Self-study questions: changing a nanobody against Providencia ribonuclease H

The target is ribonuclease H from Providencia; the sequence shown may be one domain of it: MLHEDFFEFGRSGGTTNKTNTLSVLVDEQPKTIYSEDYHCTLLSDNTLLMTYTSFERQQNIKIKLTHRSSIWLKNSKNQWQLRFHQGTPTGGQ
The binder is a nanobody, numbered sequentially along its chain, and this is the first template: QVQLVETGGGLVQPGGSLRLSCTASGFTFSRSIMTWYRQAPGKQRELVAVISPDGTGTNYTDSVRGRFTISRDNTKNMVYLQMNSLKPEDTAVYYCNVIQYNSWGQGTQVTVSS

The predicted pose of the binder on its target:
Amino acid sequence: MLHEDFFEFGRSGGTTNKTNTLSVLVDEQPKTIYSEDYHCTLLSDNTLLMTYTSFERQQNIKIKLTHRSSIWLKNSKNQWQLRFHQGTPTGGQ
Amino acid sequence: QVQLVETGGGLVQPGGSLRLSCTASGFTFSRSIMTWYRQAPGKQRELVAVISPDGTGTNYTDSVRGRFTISRDNTKNMVYLQMNSLKPEDTAVYYCNVIQYNSWGQGTQVTVSS
Repeated sequence: MLHEDFFEFGRSGGTTNKTNTLSVLVDEQPKTIYSEDYHCTLLSDNTLLMTYTSFERQQNIKIKLTHRSSIWLKNSKNQWQLRFHQGTPTGGQ
Repeated sequence: QVQLVETGGGLVQPGGSLRLSCTASGFTFSRSIMTWYRQAPGKQRELVAVISPDGTGTNYTDSVRGRFTISRDNTKNMVYLQMNSLKPEDTAVYYCNVIQYNSWGQGTQVTVSS
């Protein structure tokens, strides 16, 4: 669930917001993305910072390694919304 | 169709232990961020613990850190809360929650009383 002010720096260096993300998700095909090395930080009762490394697999080799961060905000109805996401390529690809 | 069912609550003396379980269905559990919340009588629900999709990233509210442990079994679609060194202030209804779907179970009562 995306926050109204959602903003993202994508792995490719592009930017997106809630409107563009919803449009892209409708058109994209799913692919398997793996993740590891999670760190969860409760910055407050209403704010979660999640960091991790994502990757795809090609012939059992990790490719497209990406350090990722997400900020989730909890509203007064106890609903969590993704407010911010960033992906940064790592490992030289 | 997201369904969460909490079990394992009960009456326990101060200093005791309980293990809560949450069975999940209707979503891809292994990609979910799972949490435990609690609600004491007359209070708002408060976050207790959070766990990453692969189970390796965890965090806790300060009042339970060092006493409670969240874990998950992605082969069984279950999330757990091991509660040790229980105190009367831990008395509450405990709920599991999946962040991505904002879905809740019916809760399980934990009562810590001498």
The structures and binding effects described here are all computed inferences, not observations.

The first candidate makes two changes to the template: isoleucine 33 to methionine in CDR1 and isoleucine 99 to proline in CDR3. Which way does computed binding move?
Result: Computed binding goes down, and the template stays. In the template, Ile33 packs against the target's Met50 and Trp72, while Ile99 lies on the target's Trp72 and Trp80. The candidate's pose is too uncertain to show what replaces these contacts. Proline is a smaller, more rigid side chain than isoleucine and may fill the space by the tryptophans less well, but the two changes are not separated.

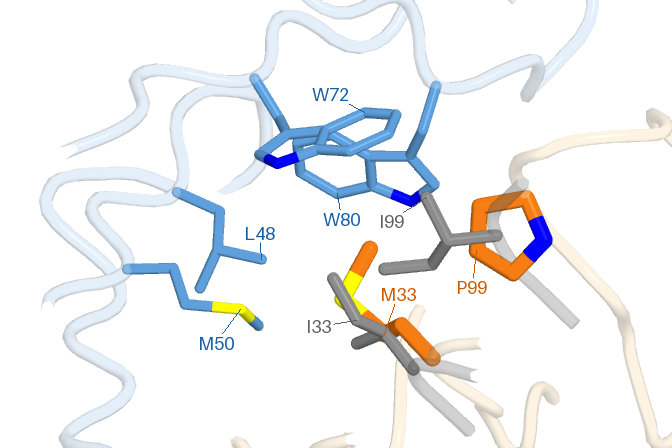
Isoleucine 33 to methionine and isoleucine 99 to proline, with old side chains gray, new ones orange and target residues Leu48, Met50, Trp72 and Trp80 blue. Only one of the repeated predictions is pictured each time, with dashes for its possible hydrogen bonds; a bond that most other predictions lack is treated as absent in the text.

Next, a single change in CDR2: serine 52 to aspartate. What does a negative charge do here?
Result: Computed binding goes down sharply, so the template is kept. Ser52 packs on the target's Tyr38, and the model gives no reliable placement for Asp52. A likely reason is that a charged group is poorly suited to a spot where a small, neutral side chain rests against an aromatic ring.

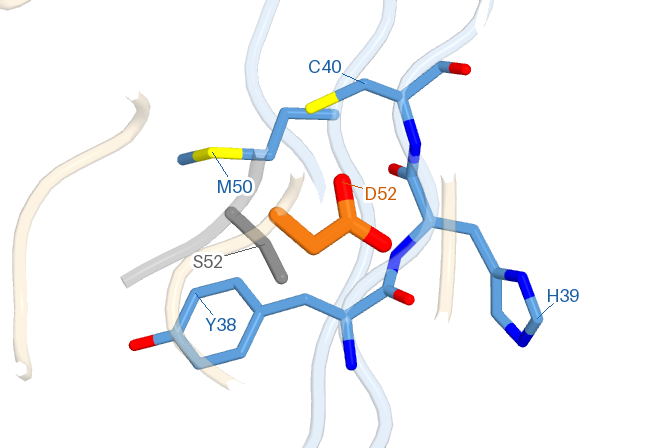
Serine 52 to aspartate, drawn with target residues Tyr38, His39, Cys40 and Met50.

The same position can be tested with the opposite charge: serine 52 to arginine. Does a long, positive side chain fare differently?
Result: It does not; computed binding again drops a long way and the template holds. The contact between Ser52 and the target's Tyr38 is the one at stake, and Arg52 has no dependable modelled position. Since either charge is costly, the site seems to disfavor charge itself, with arginine's size a possible added burden.

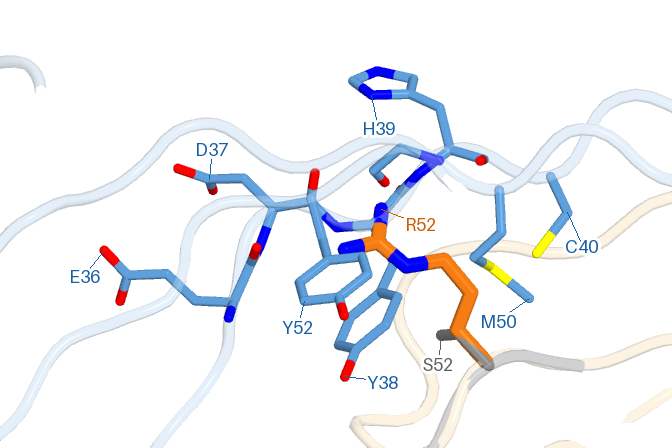
Serine 52 to arginine, laid onto the earlier design's pose, with target residues from Glu36 to Cys40 and from Met50 to Tyr52.

This candidate turns to CDR3, changing asparagine 102 to glycine. How much does the asparagine side chain matter?
Result: Computed binding stays about level, and the template is retained. Asn102 packs on the target's Gln79, and its side chain hydrogen-bonds to the backbone of the target's Trp80. Gly102, with no side chain to offer, keeps no steady contact with the target. The inference is that these contacts add little to the computed total.

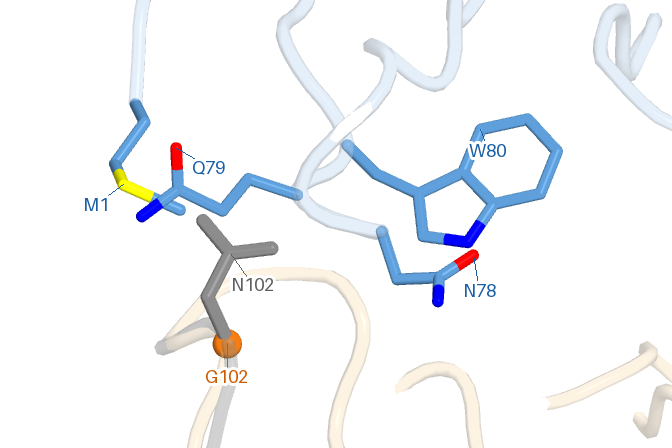
Asparagine 102 to glycine, shown beside target residues Met1, Asn78, Gln79 and Trp80.

Two changes come together here: arginine 31 to methionine in CDR1 and asparagine 59 to valine in CDR2. Both replace polar side chains with nonpolar ones. Does the trade pay?
Result: Computed binding goes up, and this candidate becomes the new template. Arg31 had a side-chain hydrogen bond to the backbone of the target's Ile33; Met31 touches nothing steadily. Asn59 had one to the backbone of the target's Cys40, and Val59 loses it but still packs on Cys40 and Leu42. Val50 also gives up its contact with the target's Leu48. Valine may suit the nonpolar side of Leu42, though the pair cannot be credited separately.

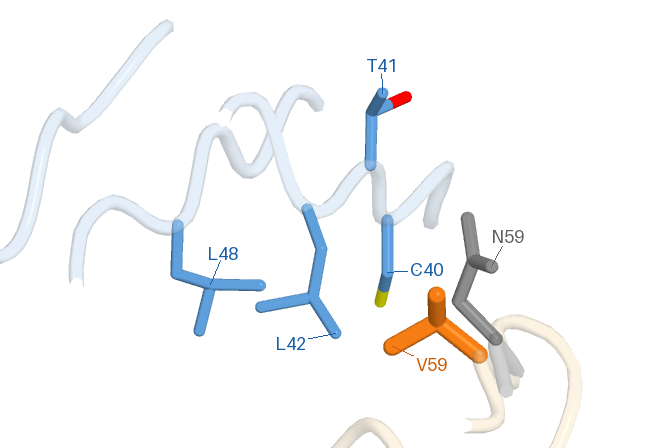
Asparagine 59 to valine, with target residues Cys40, Thr41, Leu42 and Leu48.

Now four changes at once: isoleucine 33 to valine in CDR1, serine 52 to asparagine and aspartate 54 to serine in CDR2, and isoleucine 99 to leucine in CDR3. Can the template absorb these fairly mild swaps?
Result: Computed binding falls steeply; the template is unchanged. The side chains replaced had covered the target's Met50 and Trp72 (Ile33), Tyr38 (Ser52 and Asp54), and Trp72 and Trp80 (Ile99). No trustworthy pose shows what the new ones do. Small differences in size and shape may add up across these sites, but nothing here says which change costs most.

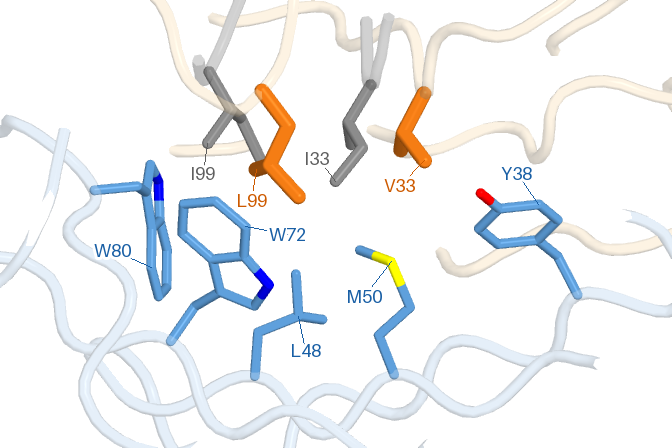
Isoleucine 33 to valine and isoleucine 99 to leucine, with target residues Tyr38, Leu48, Met50, Trp72 and Trp80.

Position 59 in CDR2 is changed again, alone: valine 59 to aspartate. Is a charged side chain tolerated where a nonpolar one was just adopted?
Result: Computed binding goes up, making this the new template. Val59 packed on the target's Cys40 and Leu42; Asp59 packs on Thr41 and Leu42, and its side chain hydrogen-bonds to the backbone of Leu42. Val50 regains Leu48 and its contact with Leu42, while Tyr37 loses one with the target's Asn78. The likely gain is that aspartate is short enough to pack here and can also form a hydrogen bond, which valine's side chain cannot.

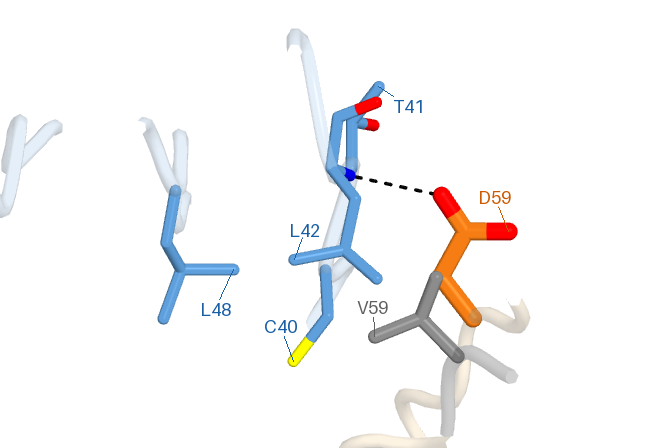
Valine 59 to aspartate, with target residues Cys40, Thr41, Leu42 and Leu48.

This candidate alters two CDR2 positions: aspartate 54 to proline and glycine 57 to leucine. What happens when the loop becomes more nonpolar?
Result: Computed binding drops heavily, leaving the template in place. Asp54 packs on the target's Tyr38, and Gly57 sits close to Tyr38, His39 and Cys40 with only slight contact. The modelled pose is too unsure to place either new residue. Leucine's bulk may be hard to fit where glycine sits so near the target, yet the proline could be equally to blame.

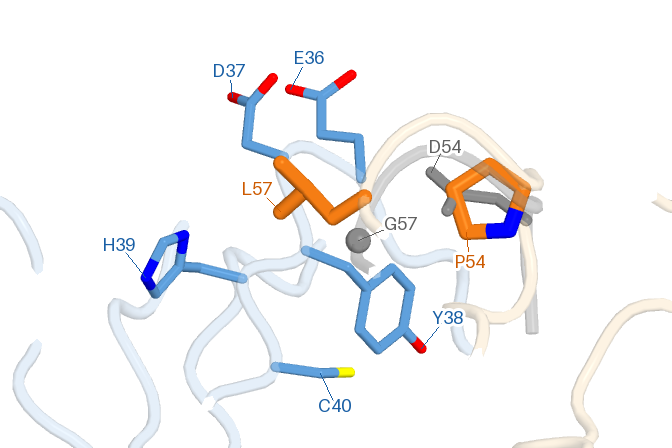
Aspartate 54 to proline and glycine 57 to leucine, with target residues Glu36 to Cys40.

Back at position 59, the charge is reversed: aspartate 59 to arginine. Will any charged, polar side chain do?
Result: No; computed binding goes down by a large margin, and the template remains. Asp59 packs on the target's Thr41 and Leu42 and hydrogen-bonds to the Leu42 backbone. Arg59 still packs on Cys40 and Leu42 but loses that hydrogen bond. Its greater length and opposite charge probably make it a poor substitute for aspartate.

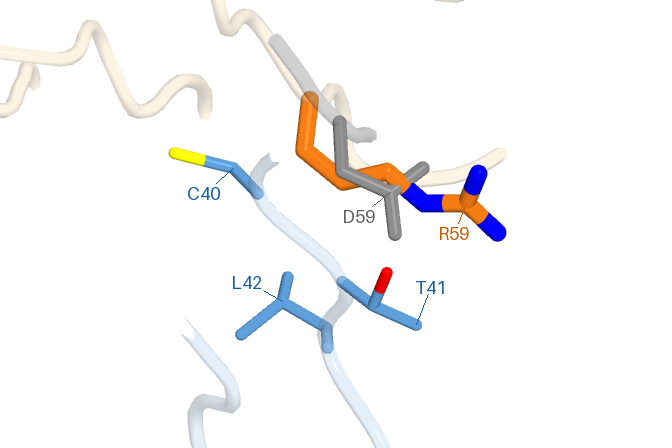
Aspartate 59 to arginine, with target residues Cys40, Thr41 and Leu42.

Four changes are made here: proline 53 to arginine and aspartate 59 to tryptophan in CDR2, with isoleucine 99 to phenylalanine and asparagine 102 to proline in CDR3. Do larger side chains find more to hold?
Result: Computed binding falls far below the template, which stays. The template's contacts at these sites are Pro53 on the target's Tyr38, Asp59 on Thr41 and Leu42, Ile99 on Trp72 and Trp80, and Asn102 on Gln79 and the Trp80 backbone. None of the replacements has a credible modelled position. Added bulk at 53, 59 and 99 may crowd the interface, but the cost cannot be assigned to one change.

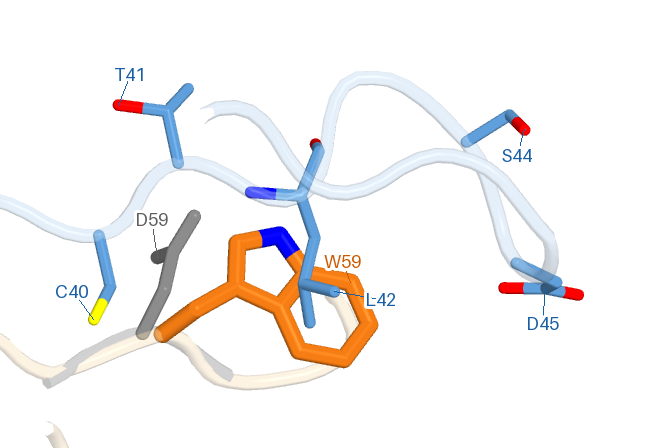
Aspartate 59 to tryptophan, laid onto the earlier design's pose, with target residues Cys40, Thr41, Leu42, Ser44 and Asp45.

Another set of four: threonine 58 to glutamine and aspartate 59 to asparagine in CDR2, isoleucine 99 to valine and glutamine 100 to tyrosine in CDR3. How does this mixture compare?
Result: Computed binding is much reduced, and the template carries on. Thr58 only grazes the target's Cys40 and Gln100 only grazes Trp72, whereas Asp59 and Ile99 make fuller contacts, with Thr41 and Leu42 and with Trp72 and Trp80. The new arrangement cannot be read with confidence. Asparagine lacks aspartate's charge, which may matter, though three other changes accompany it.

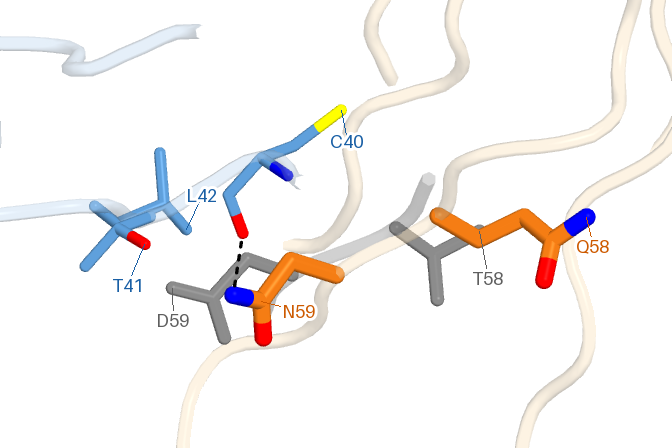
Threonine 58 to glutamine and aspartate 59 to asparagine, with target residues Cys40, Thr41 and Leu42.

All four changes now fall in CDR2: valine 50 to threonine, serine 52 to glutamine, glycine 57 to isoleucine and aspartate 59 to tyrosine. Can the loop be refitted this broadly?
Result: Computed binding goes down severely; the template is not replaced. Val50 packs on the target's Leu42 and Leu48, Ser52 on Tyr38, and Asp59 on Thr41 and Leu42, with Gly57 lying close by. The model offers no firm pose for the new loop. Three of the changes add bulk and the fourth puts a polar group beside two leucines, so several causes are plausible and none is isolated.

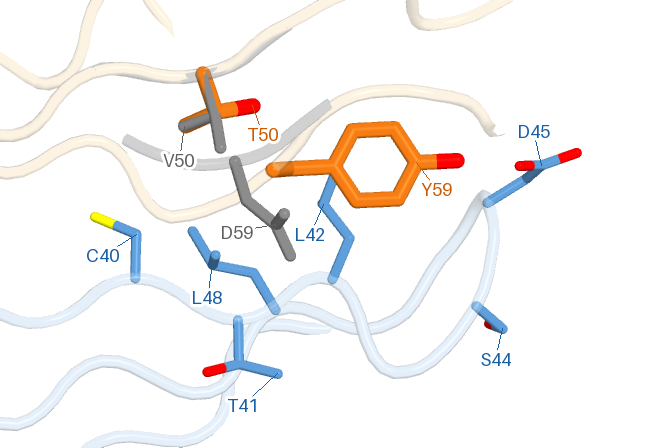
Valine 50 to threonine and aspartate 59 to tyrosine, laid onto the earlier design's pose, with target residues Cys40, Thr41, Leu42, Ser44, Asp45 and Leu48.

One small change follows in CDR2: serine 52 to alanine. Does the hydroxyl group earn its place?
Result: Computed binding is essentially unchanged, and the template stays as it is. Ala52 packs on the target's Tyr38 just as Ser52 does. This suggests that a small, uncharged side chain is enough here and that the hydroxyl contributes little.

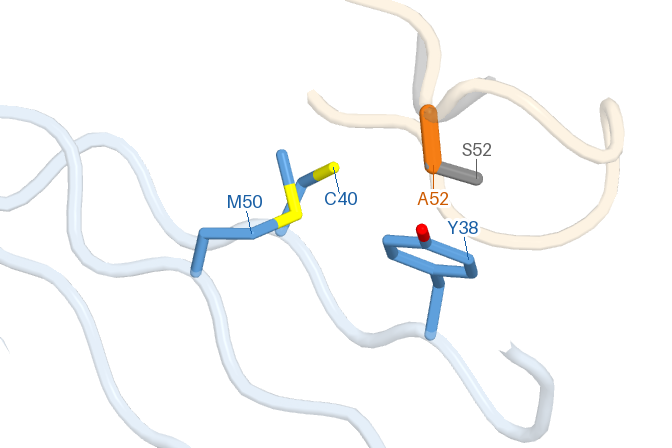
Serine 52 to alanine, with target residues Tyr38, Cys40 and Met50.

Two CDR2 positions take large side chains together: glycine 57 to arginine and aspartate 59 to tryptophan. Is there room?
Result: Computed binding declines greatly, and the template is kept. Gly57 lies near the target's Tyr38, His39 and Cys40, while Asp59 packs on Thr41 and Leu42 and bonds to the Leu42 backbone. Neither new side chain is placed reliably. Crowding is the simplest inference, but the pair leaves the blame shared.

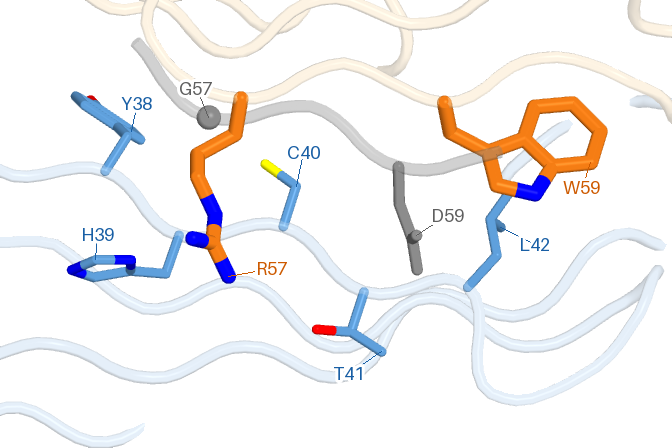
Glycine 57 to arginine and aspartate 59 to tryptophan, with target residues Tyr38 to Leu42.

This candidate spreads four changes over three loops: methionine 31 to arginine and serine 32 to glycine in CDR1, glycine 57 to serine in CDR2, and isoleucine 99 to valine in CDR3. What is the net effect?
Result: Computed binding goes up, and this becomes the new template. Arg31 restores the side-chain hydrogen bond to the backbone of the target's Ile33. Ser57 packs on the target's His39 and hydrogen-bonds to the Cys40 backbone, where glycine had no side chain to do so. Val99 keeps the contacts with Trp72 and Trp80, and position 32 has no steady contact before or after. Elsewhere, Tyr37 gains Asn78 and Gln100 gains Trp72, while the binder's Ile33 loses Trp72. The added polar contacts may help, but the credit belongs to the set.

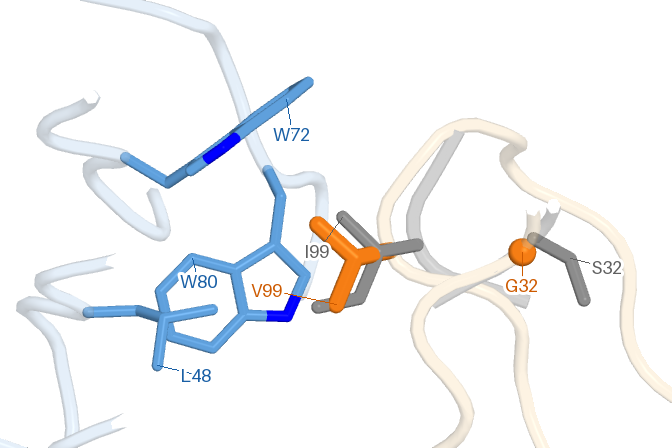
Serine 32 to glycine and isoleucine 99 to valine, with target residues Leu48, Trp72 and Trp80.

Two tryptophans are introduced: isoleucine 51 to tryptophan in CDR2 and glutamine 100 to tryptophan in CDR3. Do big aromatic side chains add grip?
Result: Computed binding goes down sharply, so the template stands. Trp51 merely grazes the target's Cys40, as Ile51 did, and Trp100 loses the steady contact Gln100 had with Trp72. Arg31 loses its hydrogen bond to the target's Ile33 and Val50 its contact with Leu48, outweighing new contacts from Leu47 to Trp80 and Thr61 to Asp45. The added bulk probably disturbs its surroundings without making useful contacts itself.

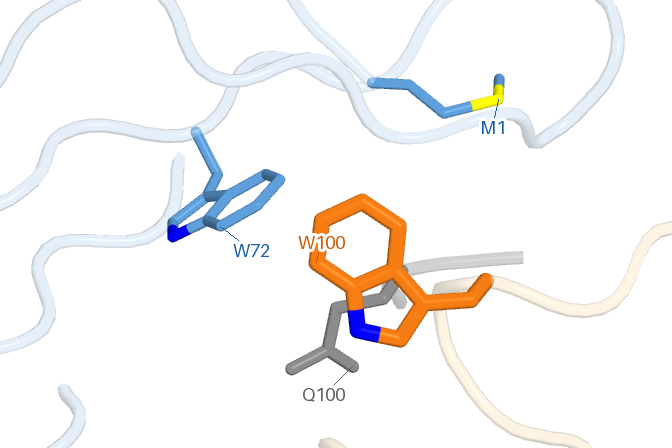
Glutamine 100 to tryptophan, with target residues Met1 and Trp72.

Four CDR2 side chains are each changed modestly: valine 50 to isoleucine, serine 52 to threonine, threonine 56 to isoleucine and serine 57 to threonine. Does a slightly fuller loop pack better?
Result: Computed binding goes down by a wide margin, and the template is retained. Yet several contacts grow: Ile50 adds the target's Cys40 to Leu42 and Leu48, Thr52 adds His39 and Cys40 to Tyr38, and Asp54 gains a hydrogen bond to the Tyr38 backbone. Thr57 keeps His39 but bonds to the Tyr38 backbone instead of that of Cys40. Ile56 loses a slight touch on Tyr38, and Asp59 loses Thr41. These contacts do not account for so large a fall.

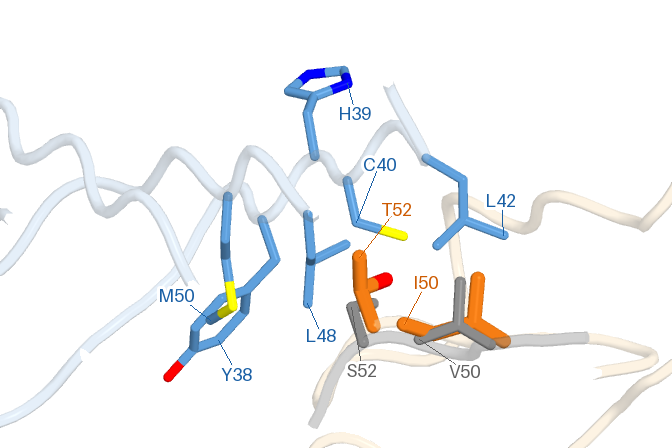
Valine 50 to isoleucine and serine 52 to threonine, with target residues Tyr38, His39, Cys40, Leu42, Leu48 and Met50.

Serine 52 to alanine is tried once more, now on the current template, whose neighboring position 57 is serine. Does the new setting alter the answer?
Result: Computed binding again stays about the same, and the template does not change. Both Ser52 and Ala52 pack on the target's Tyr38. The hydroxyl still appears dispensable, in keeping with a site that asks mainly for a small, neutral side chain.

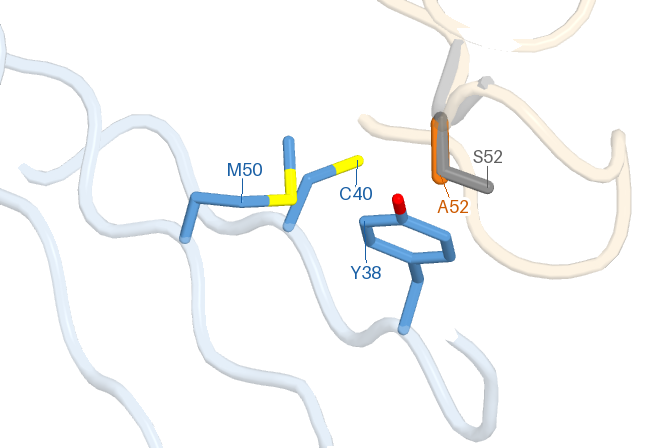
Serine 52 to alanine on the current template, with target residues Tyr38, Cys40 and Met50.

A single change in CDR2 takes serine 57 to threonine. Both carry a hydroxyl, so is the extra methyl group harmless?
Result: Computed binding goes down, and the template is kept. Thr57 still packs on the target's His39 and hydrogen-bonds to the Cys40 backbone. Ser52 even gains Cys40, and Pro53 gains Met50. The contacts therefore do not explain the loss; they show only that keeping the same partners is no guarantee of equal computed binding.

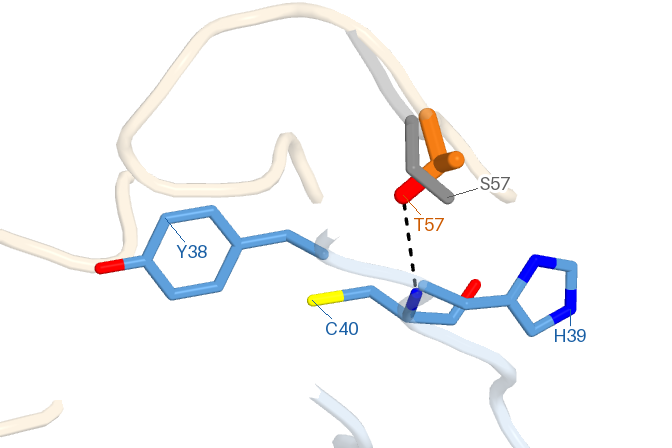
Serine 57 to threonine, with target residues Tyr38, His39 and Cys40.

The best design overall is the template that entered with arginine 31, glycine 32, serine 57 and valine 99, and that already carried aspartate 59. Its computed binding is far above that of the starting nanobody, with moderate confidence in the modelled interface. It differs from the start at positions 32, 57, 59 and 99: QVQLVETGGGLVQPGGSLRLSCTASGFTFSRGIMTWYRQAPGKQRELVAVISPDGTSTDYTDSVRGRFTISRDNTKNMVYLQMNSLKPEDTAVYYCNVVQYNSWGQGTQVTVSS

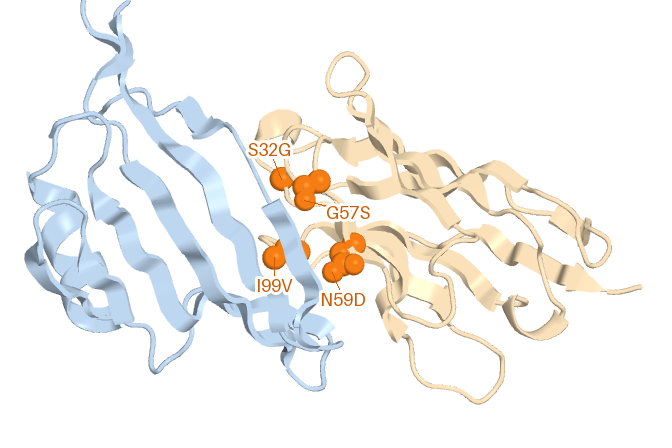
The whole final complex, target pale blue and binder pale orange, with side chains that differ from the start as orange spheres.

What does this target want from a binder? The predictions favor a CDR2 that lies close along the target's Tyr38 to Leu42. Position 59 favors aspartate, short and able to hydrogen-bond to the Leu42 backbone; it beats valine and arginine in single changes, while asparagine, tryptophan and tyrosine failed only in company. Position 52 wants a small, neutral side chain against Tyr38, serine or alanine alike, and charge there is best avoided. Position 57 favors serine over threonine, and larger side chains there appeared only in failing combinations. Val50 supplies a nonpolar surface for Leu42 and Leu48. Around the target's Met50, Trp72 and Trp80, nonpolar side chains at 33 and 99 carry the contact: isoleucine at 33, and valine or isoleucine at 99, though neither position was tested alone. Tyr37 adds packing on Lys74 and Asn78 and a hydrogen bond to Trp80. Position 31 remains unsettled, since methionine and arginine each arrived in an improving set, and the side chain at 102 looks dispensable. Above all, the predictions advise against adding bulk or changing many contact positions at once.